Mutating a minibinder against a Tunicatimonas histidine phosphatase family protein

The target is a histidine phosphatase family protein from Tunicatimonas: MVKQLLIVRHAEAREPQNQQRDTERDLTARGYQDAVRVGNYLRGLGWQPDLMISSSATRAMASAQMIAEQIRYPAQRIQSNNELYDASLRTFLSIINQQEDTNERIMIVGHNLTVSYLIEYLTGEEVGSVAPAGFAIIEPTVEHWQEVSQNTATLASYKAPETLS

The starting minibinder: HESEEEEEEELEELIEIALRMWRQGGDNEPALRMIEAILEEYGDEPSYQPALAKVRAIMRKAREEAEQ

Here is the predicted structure of the unmutated complex.
Amino acid sequence: MVKQLLIVRHAEAREPQNQQRDTERDLTARGYQDAVRVGNYLRGLGWQPDLMISSSATRAMASAQMIAEQIRYPAQRIQSNNELYDASLRTFLSIINQQEDTNERIMIVGHNLTVSYLIEYLTGEEVGSVAPAGFAIIEPTVEHWQEVSQNTATLASYKAPETLS
Amino acid sequence: HESEEEEEEELEELIEIALRMWRQGGDNEPALRMIEAILEEYGDEPSYQPALAKVRAIMRKAREEAEQ
């Protein structure tokens, strides 16, 4: 069975308020709506992750939780990972490389611009800056997550919420 | 341009999603955060107040349940 990696940029977030920490910024109402639209789209495809990982930032986890609700993925099983906040490309890749091969479909919710760079790095496709709540479905051409690296995957799909019904 | 009717329909959909999440139980913090975002963005628009009544009632109930 073909492995799939679904990379999501978190949905639209509010500007920081007063002395609010950046990690605490939540989604806008539009951001919540867009994350729900993404989840509904994935449900319509019958796409279900074996594992969902998210940055621990509020806006990323909120995006993951909205998507999980629509696809009936238990929210308590979402893995929060602090390293995905402010992740370098190398850190993001290391997280992918550590995943068990029994996970055939993995979703990761992260931040720009790293998610945009990651997509181009893995696939060689130039998709530009990923939109808020935008996502790519990536298919490794290698057998193991540990082998995923530069140009070892193909871009199966890229979508932004404005292109979903 | 989208009409006010189309915006109100989008708001009603967003409200219905928040209500569903609230009713499913468990950790309701995500539903409450969604409701806060809705109220921050739409809460001052007179034409939306009938639709917003539902989520305002949830916020009041949630605050009452948080009391000892």
């Amino acid at each position: 069975m073909v492995k799939q990696l679904l990379i999501v940029r978190h949905a639209e977030a509010r500007e920081p308020q007063n002395q609010q920490r950046d990690t605490e910024r939540d989604l806008t109402a539009r951001g919540y709506q867009d994350a729900v639209r993404v989840g509904n789209y994935l449900r319509g495809l019958g796409w279900q992750p074996d594992l969902m990982i998210s940055s621990s930032a509020t806006r990323a986890m909120a995006s993951a939780q909205m998507i999980a609700e629509q696809i009936r993925y238990p929210a308590q099983r979402i893995q929060s990972n602090n390293e995905l906040y402010d992740a370098s490309l190398r850190t993001f890749l290391s997280i992918i490389n550590q995943q068990e091969d029994t996970n055939e479909r993995i979703m990761i919710v992260g931040h720009n611009l790293t998610v945009s760079y990651l997509i181009e790095y893995l696939t060689g496709e130039e998709v530009g800056s990923v939109a808020p709540a935008g996502f790519a479905i990536i298919e490794p051409t290698v057998e193991h997550w540990q082998e995923v690296s530069q140009n070892t995957a193909t871009l199966a799909s890229y979508k932004a919420p404005e292109t979903l019904s | 341009h989208e009409s006010e009717e189309e915006e109100e329909e989008e708001l009603e959909e967003l409200i219905e999603i928040a209500l569903r999440m609230w009713r499913q139980g468990g950790d309701n913090e995500p539903a409450l955060r969604m409701i806060e975002a809705i109220l921050e963005e739409y809460g001052d628009e007179p034409s939306y107040q009938p639709a917003l009544a539902k989520v305002r009632a949830i916020m009041r109930k949630a605050r009452e349940e948080a009391e000892q």

All structures and outcomes here come from computational prediction, and none was measured in an assay.

The first variant, E40D, left predicted binding about where it was in the starting design. Glu40, on the binder's second helix, formed a salt bridge with Arg14 in a target loop, and the shorter Asp40 kept that bridge. Either acid apparently could reach the arginine. The starting design remained the parent, the best design so far, on which each new variant was built.

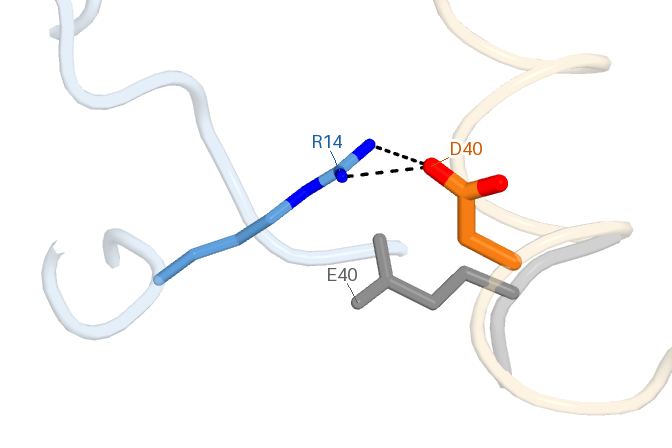
E40D beside target Arg14, with the old side chain in gray, the new one in orange and the target in blue. In every panel, a dashed line is a polar contact in that particular model; the text goes by what most predictions agree on, which may be fewer bonds.

With Q24R+A37Q, the binder was expected to bind about as tightly as the parent. On the first helix, Gln24 had only grazed target Glu69, whereas Arg24 formed a salt bridge with it but also came near the target's positive Arg43 and Arg72. Ala37, on the second helix, had rested against target Ala29 and Tyr32. Gln37 kept those contacts, added Thr28 and hydrogen bonded to Arg14, while binder Leu14 lost its packing on Tyr32. Gains and costs may have cancelled, and neither mutation was kept.

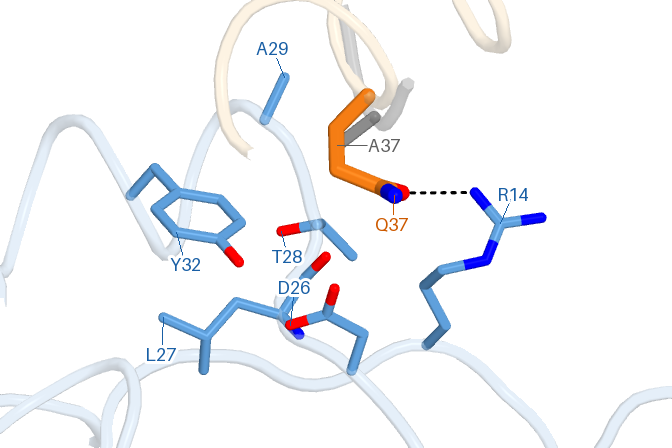
A37Q with target Arg14, Asp26, Leu27, Thr28, Ala29 and Tyr32.

Were E10F adopted, the model suggested, the target would be held about equally tightly. Glu10, on the first helix, had brushed target Gln33 and Arg37, and Phe10 packed against Arg30 and Gln33. These polar neighbors probably offered an aromatic ring little hydrophobic reward. The parent stayed the same.

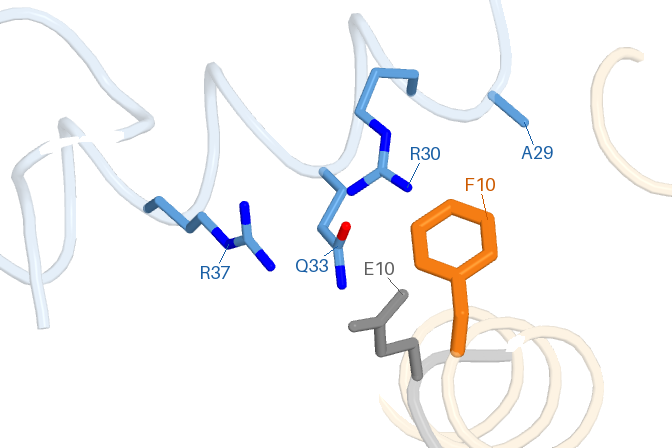
E10F with target Ala29, Arg30, Gln33 and Arg37.

R20T, compared with the parent, was predicted to roughly preserve affinity. Arg20, on the first helix, had made only glancing contact with target Glu69 and Gln70, and the short Thr20 made no lasting contact at all. The arginine seemed to contribute little in this parent, but with nothing gained it stayed.

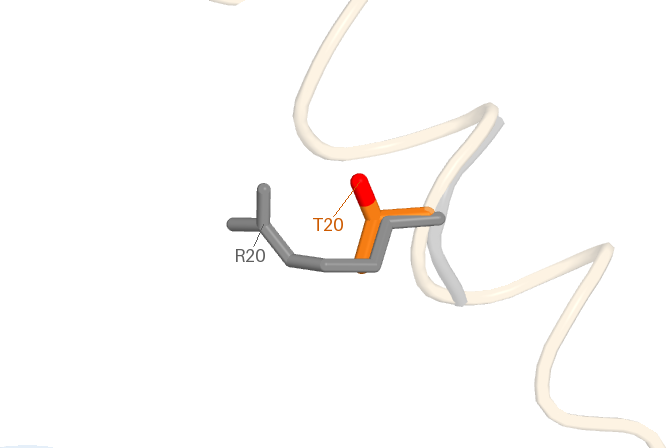
R20T, with the old binder laid onto the new pose and no target residue close enough to draw.

When R33H+M34Q was introduced, predicted binding declined. Both sites lie on the second helix, where Arg33 had formed a salt bridge with target Asp26 and a hydrogen bond to Gln65, and Met34 had packed against Tyr32 and Met66. The model could not place the variant reliably, so its contacts are unknown. Histidine is shorter than arginine and mostly uncharged, and glutamine is a polar substitute at a greasy site, so either could have been responsible. Both were dropped.

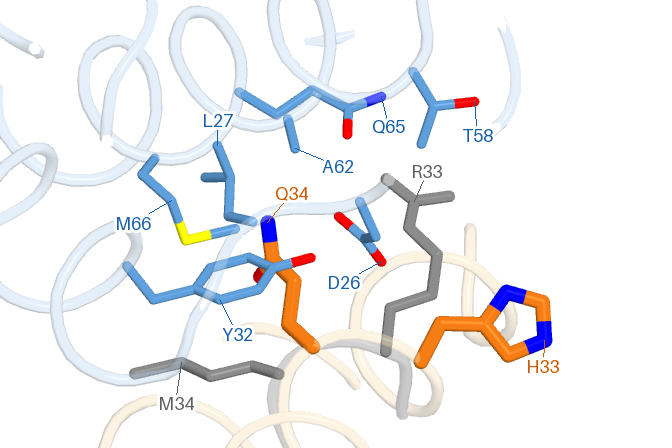
R33H+M34Q laid onto the earlier design's pose, with target Asp26, Leu27, Tyr32, Thr58, Ala62, Gln65 and Met66.

With E41D, recognition of the target was predicted to improve greatly. Glu41, on the second helix, had simply leaned on target Ala29. Asp41 kept that contact, hydrogen bonded to the Ala29 backbone and formed a salt bridge with Arg14. Binder Glu40 gave up its own bridge and packed against that arginine, and binder Tyr42 settled onto Ala29. Removing one methylene seems to have positioned the carboxylate to serve both the backbone and the arginine. This variant became the parent.

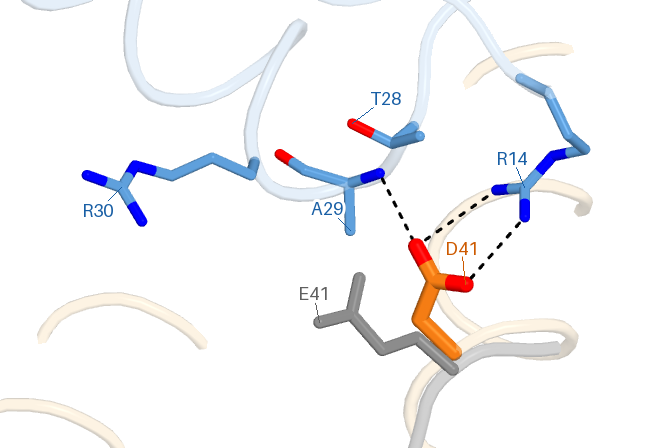
E41D with target Arg14, Thr28, Ala29 and Arg30.

L14P, placed in the new parent, shifted predicted binding sharply for the worse. The binder's Leu14, on the first helix, had packed against target Tyr32 and Gln33, and Pro14 reached only Gln33. Losing the hydrophobic contact with the tyrosine ring was a likely cost, and proline, which lacks a backbone NH, may also have strained the helix. It was discarded.

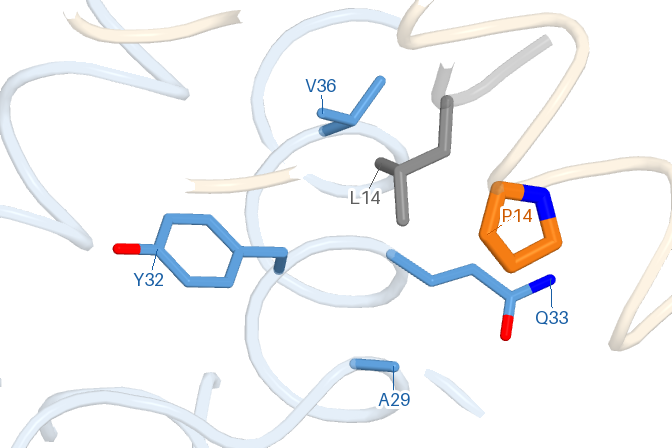
L14P with target Ala29, Tyr32, Gln33 and Val36.

With E10A+L14A, the binder was expected to bind less tightly. In this parent Glu10 had a salt bridge with target Arg37, which Ala10 exchanged for a backbone hydrogen bond to Gln33, while binder Glu13 picked up Arg37. Ala14 touched Gln33 but fell short of Tyr32. Farther along, binder Met34 lost target Met66 and binder Arg20 lost a bridge it had made with Glu69. Since alanine suits helices, missing packing was a likelier cause than a damaged fold, though this pair alone could not separate the two sites. Neither was kept.

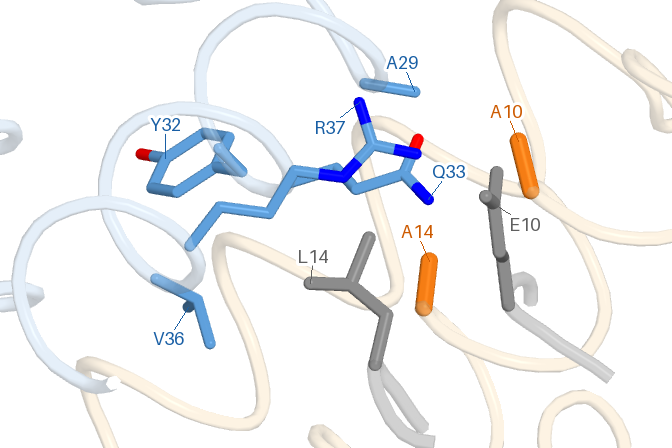
E10A+L14A with target Ala29, Tyr32, Gln33, Val36 and Arg37.

Were E2R+E13K adopted, the target would be held more tightly, according to the prediction. Glu2, in the binder's N-terminal loop, had no stable contact, whereas Arg2 hydrogen bonded to target Gln33 despite lying near the like charges of Arg30 and Arg37. On the first helix, Glu13 had skimmed target Gln33, Val36 and Asn40, and Lys13 made no persistent contact. The hydrogen bond may have helped, as may trimming the binder's considerable negative charge, but neither mutation was tested alone. Both went into the parent.

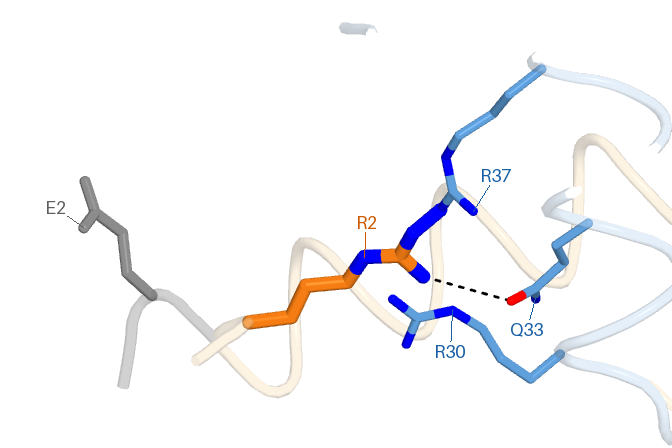
E2R, with the old binder laid onto the new pose, beside target Arg30, Gln33 and Arg37.

L14A+I17A, compared with that parent, was predicted to reduce affinity. These neighbors on one face of the first helix had covered target Tyr32 and Gln33 (Leu14) and Val36 (Ile17), but the alanines only grazed Gln33. Binder Leu14's packing was not the only loss to spread across the site: binder Met34 left Met66, and Arg2 lost its hydrogen bond. The methyl groups were probably too small to cover this stretch of target helix, and the pair was dropped.

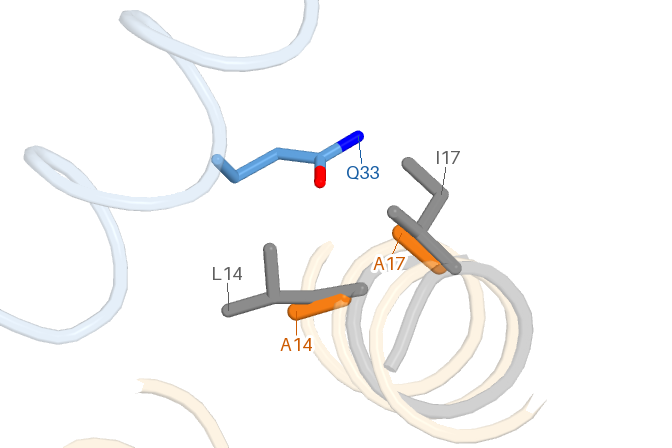
L14A+I17A, with the old binder laid onto the new pose, beside target Gln33.

When I17A+Q24E was introduced, predicted binding fell steeply. Ala17 made only faint contact with target Val36 and Gln70, where Ile17 had packed on the valine. Glu24 put a negative charge beside target Glu69, which the neutral Gln24 had lightly touched, and binder Arg2 again lost Gln33. Lost hydrophobic packing and charge repulsion were both plausible causes, with their shares unresolved. The parent was unchanged.

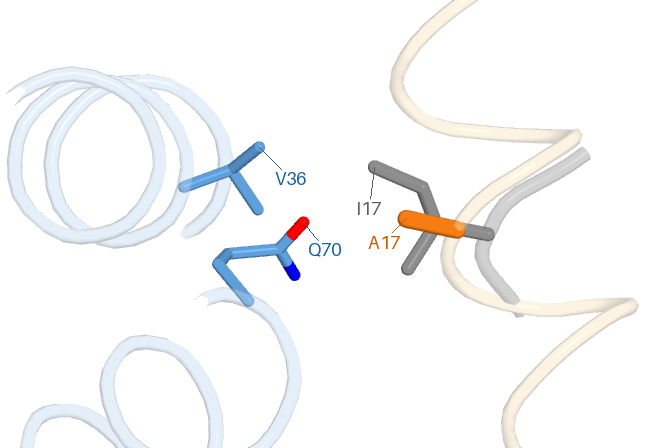
I17A with target Val36 and Gln70.

With M34L, recognition of the target was predicted to improve. Leu34 packed against target Tyr32 and Met66 just as Met34 had, and binder Arg33 lost its salt bridge with Asp26, so the contacts alone did not explain the gain. Leucine is similarly hydrophobic but less flexible, and may have fitted this patch at a lower entropic cost. This variant became the parent.

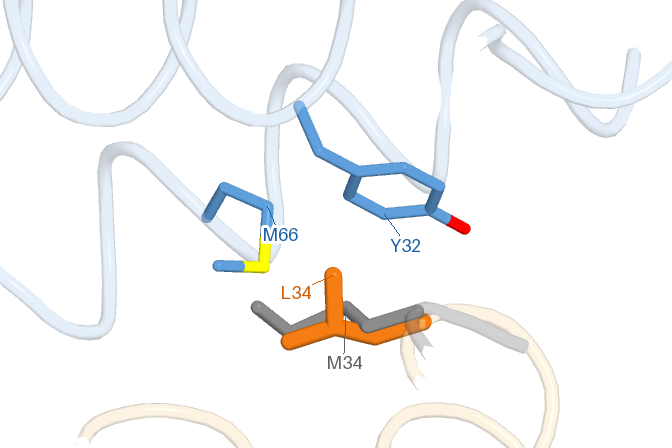
M34L with target Tyr32 and Met66.

E10A, placed in this parent on its own, left predicted binding essentially where it was. Glu10 by now only brushed target Gln33, and Ala10 did the same, so the mutation was not kept. Along with E10F, this suggested a tolerant position. It also pointed to L14A as the likelier cause of the E10A+L14A decline, although the parent had changed in between.

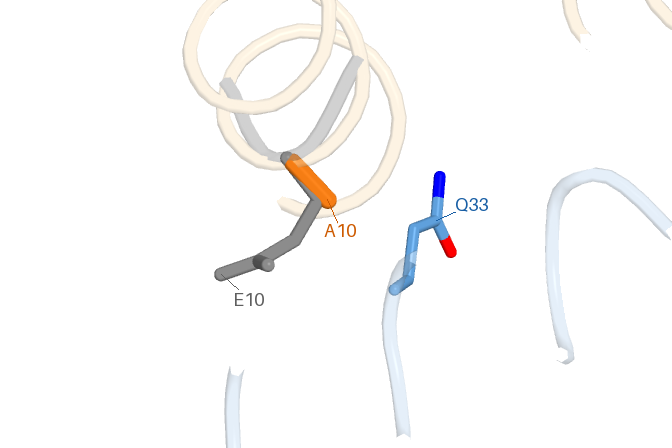
E10A beside target Gln33.

With S3N, the binder was expected to bind just about as tightly. Neither Ser3 nor Asn3, in the N-terminal loop, held any lasting contact with the target. Exchanging small polar side chains away from the interface presumably gave the target little to notice, and Ser3 stayed.

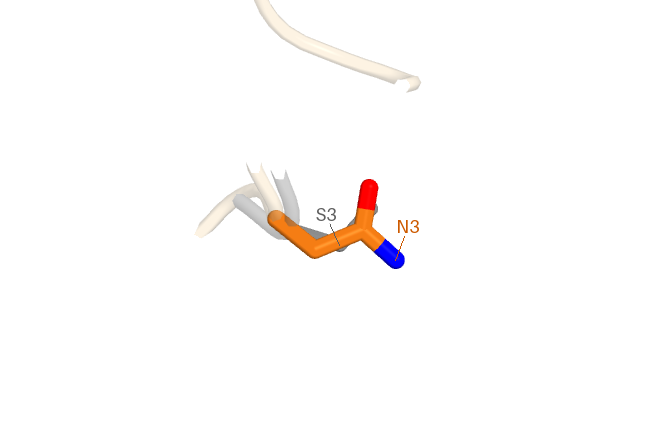
S3N, with no target residue close enough to draw.

Were I38S adopted, the model suggested, the target would be held far more weakly. Ile38, on the second helix, had only slight contact with target Ala29, yet the variant had no dependable bound arrangement. So small a contact hardly explained the loss. The isoleucine may instead have supported the binder's own core and held its interface helices in place, which a small polar serine would do poorly. It was discarded.

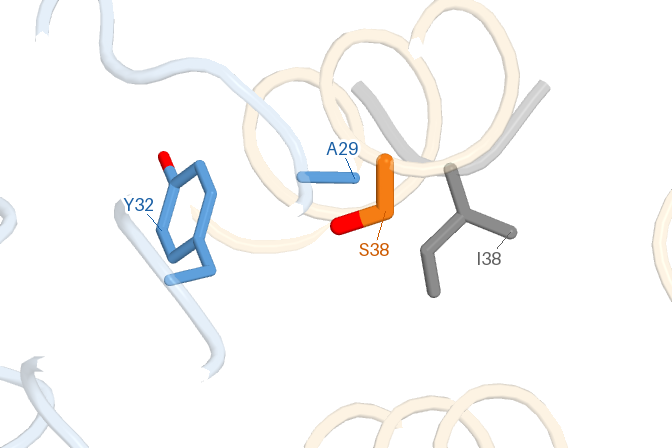
I38S laid onto the earlier design's pose, with target Ala29 and Tyr32.

L14I, compared with the parent, was predicted to reduce affinity greatly. Ile14 kept target Gln33 but lost Tyr32, while binder Leu34 lost Met66 and binder Gln24 lost a hydrogen bond it had made to Glu69. Isoleucine is the same size as leucine but branches closer to the backbone, so shape apparently mattered as well as hydrophobicity. Like proline and alanine, it failed to pack on the tyrosine, and Leu14 stayed.

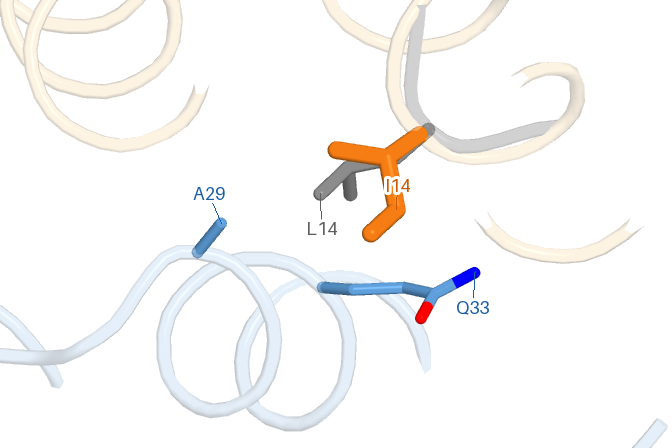
L14I, with the old binder laid onto the new pose, beside target Ala29 and Gln33.

When A37N was introduced, predicted binding declined sharply. Ala37 had sat against target Tyr32, and with Asn37 the model found no convincing placement for the binder. Size alone was an unlikely explanation, since the larger glutamine had been tolerated alongside Q24R in the starting design. Asparagine's shorter side chain may have trapped its polar amide against the target, or its poor helix propensity may have mattered, though the parents also differed. It was not kept.

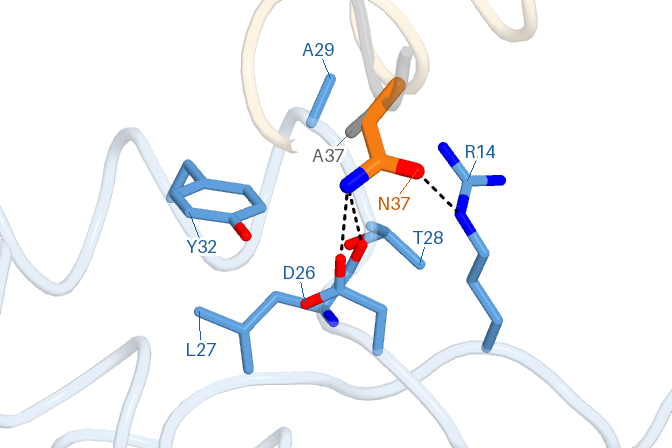
A37N with target Arg14, Asp26, Leu27, Thr28, Ala29 and Tyr32.

The best design overall carried E2R+E13K+M34L+E41D. It was predicted to bind far better than the starting design, with a confidently modelled interface.

Its sequence: HRSEEEEEEELEKLIEIALRMWRQGGDNEPALRLIEAILEDYGDEPSYQPALAKVRAIMRKAREEAEQ

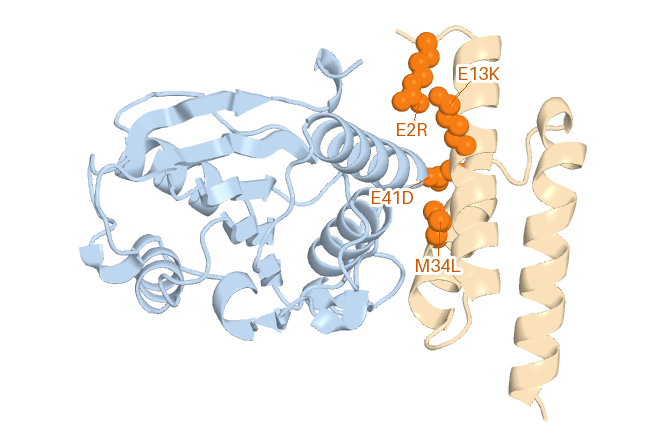
The whole final complex, with the target in pale blue, the binder in pale orange and side chains that differ from the start as orange spheres.

The predictions favored a binder that covered the target's Tyr32, Val36 and Met66 with well-fitted hydrophobic side chains. That meant leucine specifically at binder position 14, and leucine over methionine at 34. Ile17 on Val36, Met21 on Met66 and Glu69, and Ala37 on Tyr32 completed the patch, although Ile17 was never changed alone and Met21 never changed at all. Ile38 appeared necessary too, perhaps for the fold.

Around that patch, the clearest predicted gain came from a short acid at binder position 41, where aspartate engaged both target Arg14 and the Ala29 backbone. The models also favored Arg2 and Lys13 as a pair. The best design retained Arg33 against target Asp26, Thr58 and Gln65, and Arg20 and Gln24 facing Glu69. Binder positions 3, 10, 20 and 40 tolerated the substitutions tried.

The predictions argued against proline, alanine or isoleucine at binder position 14, asparagine at 37 and serine at 38. With less certainty, because the mutations came in pairs, they also disfavored shrinking Ile17, placing an acid at 24 beside target Glu69, and replacing Arg33 and Met34 with histidine and glutamine.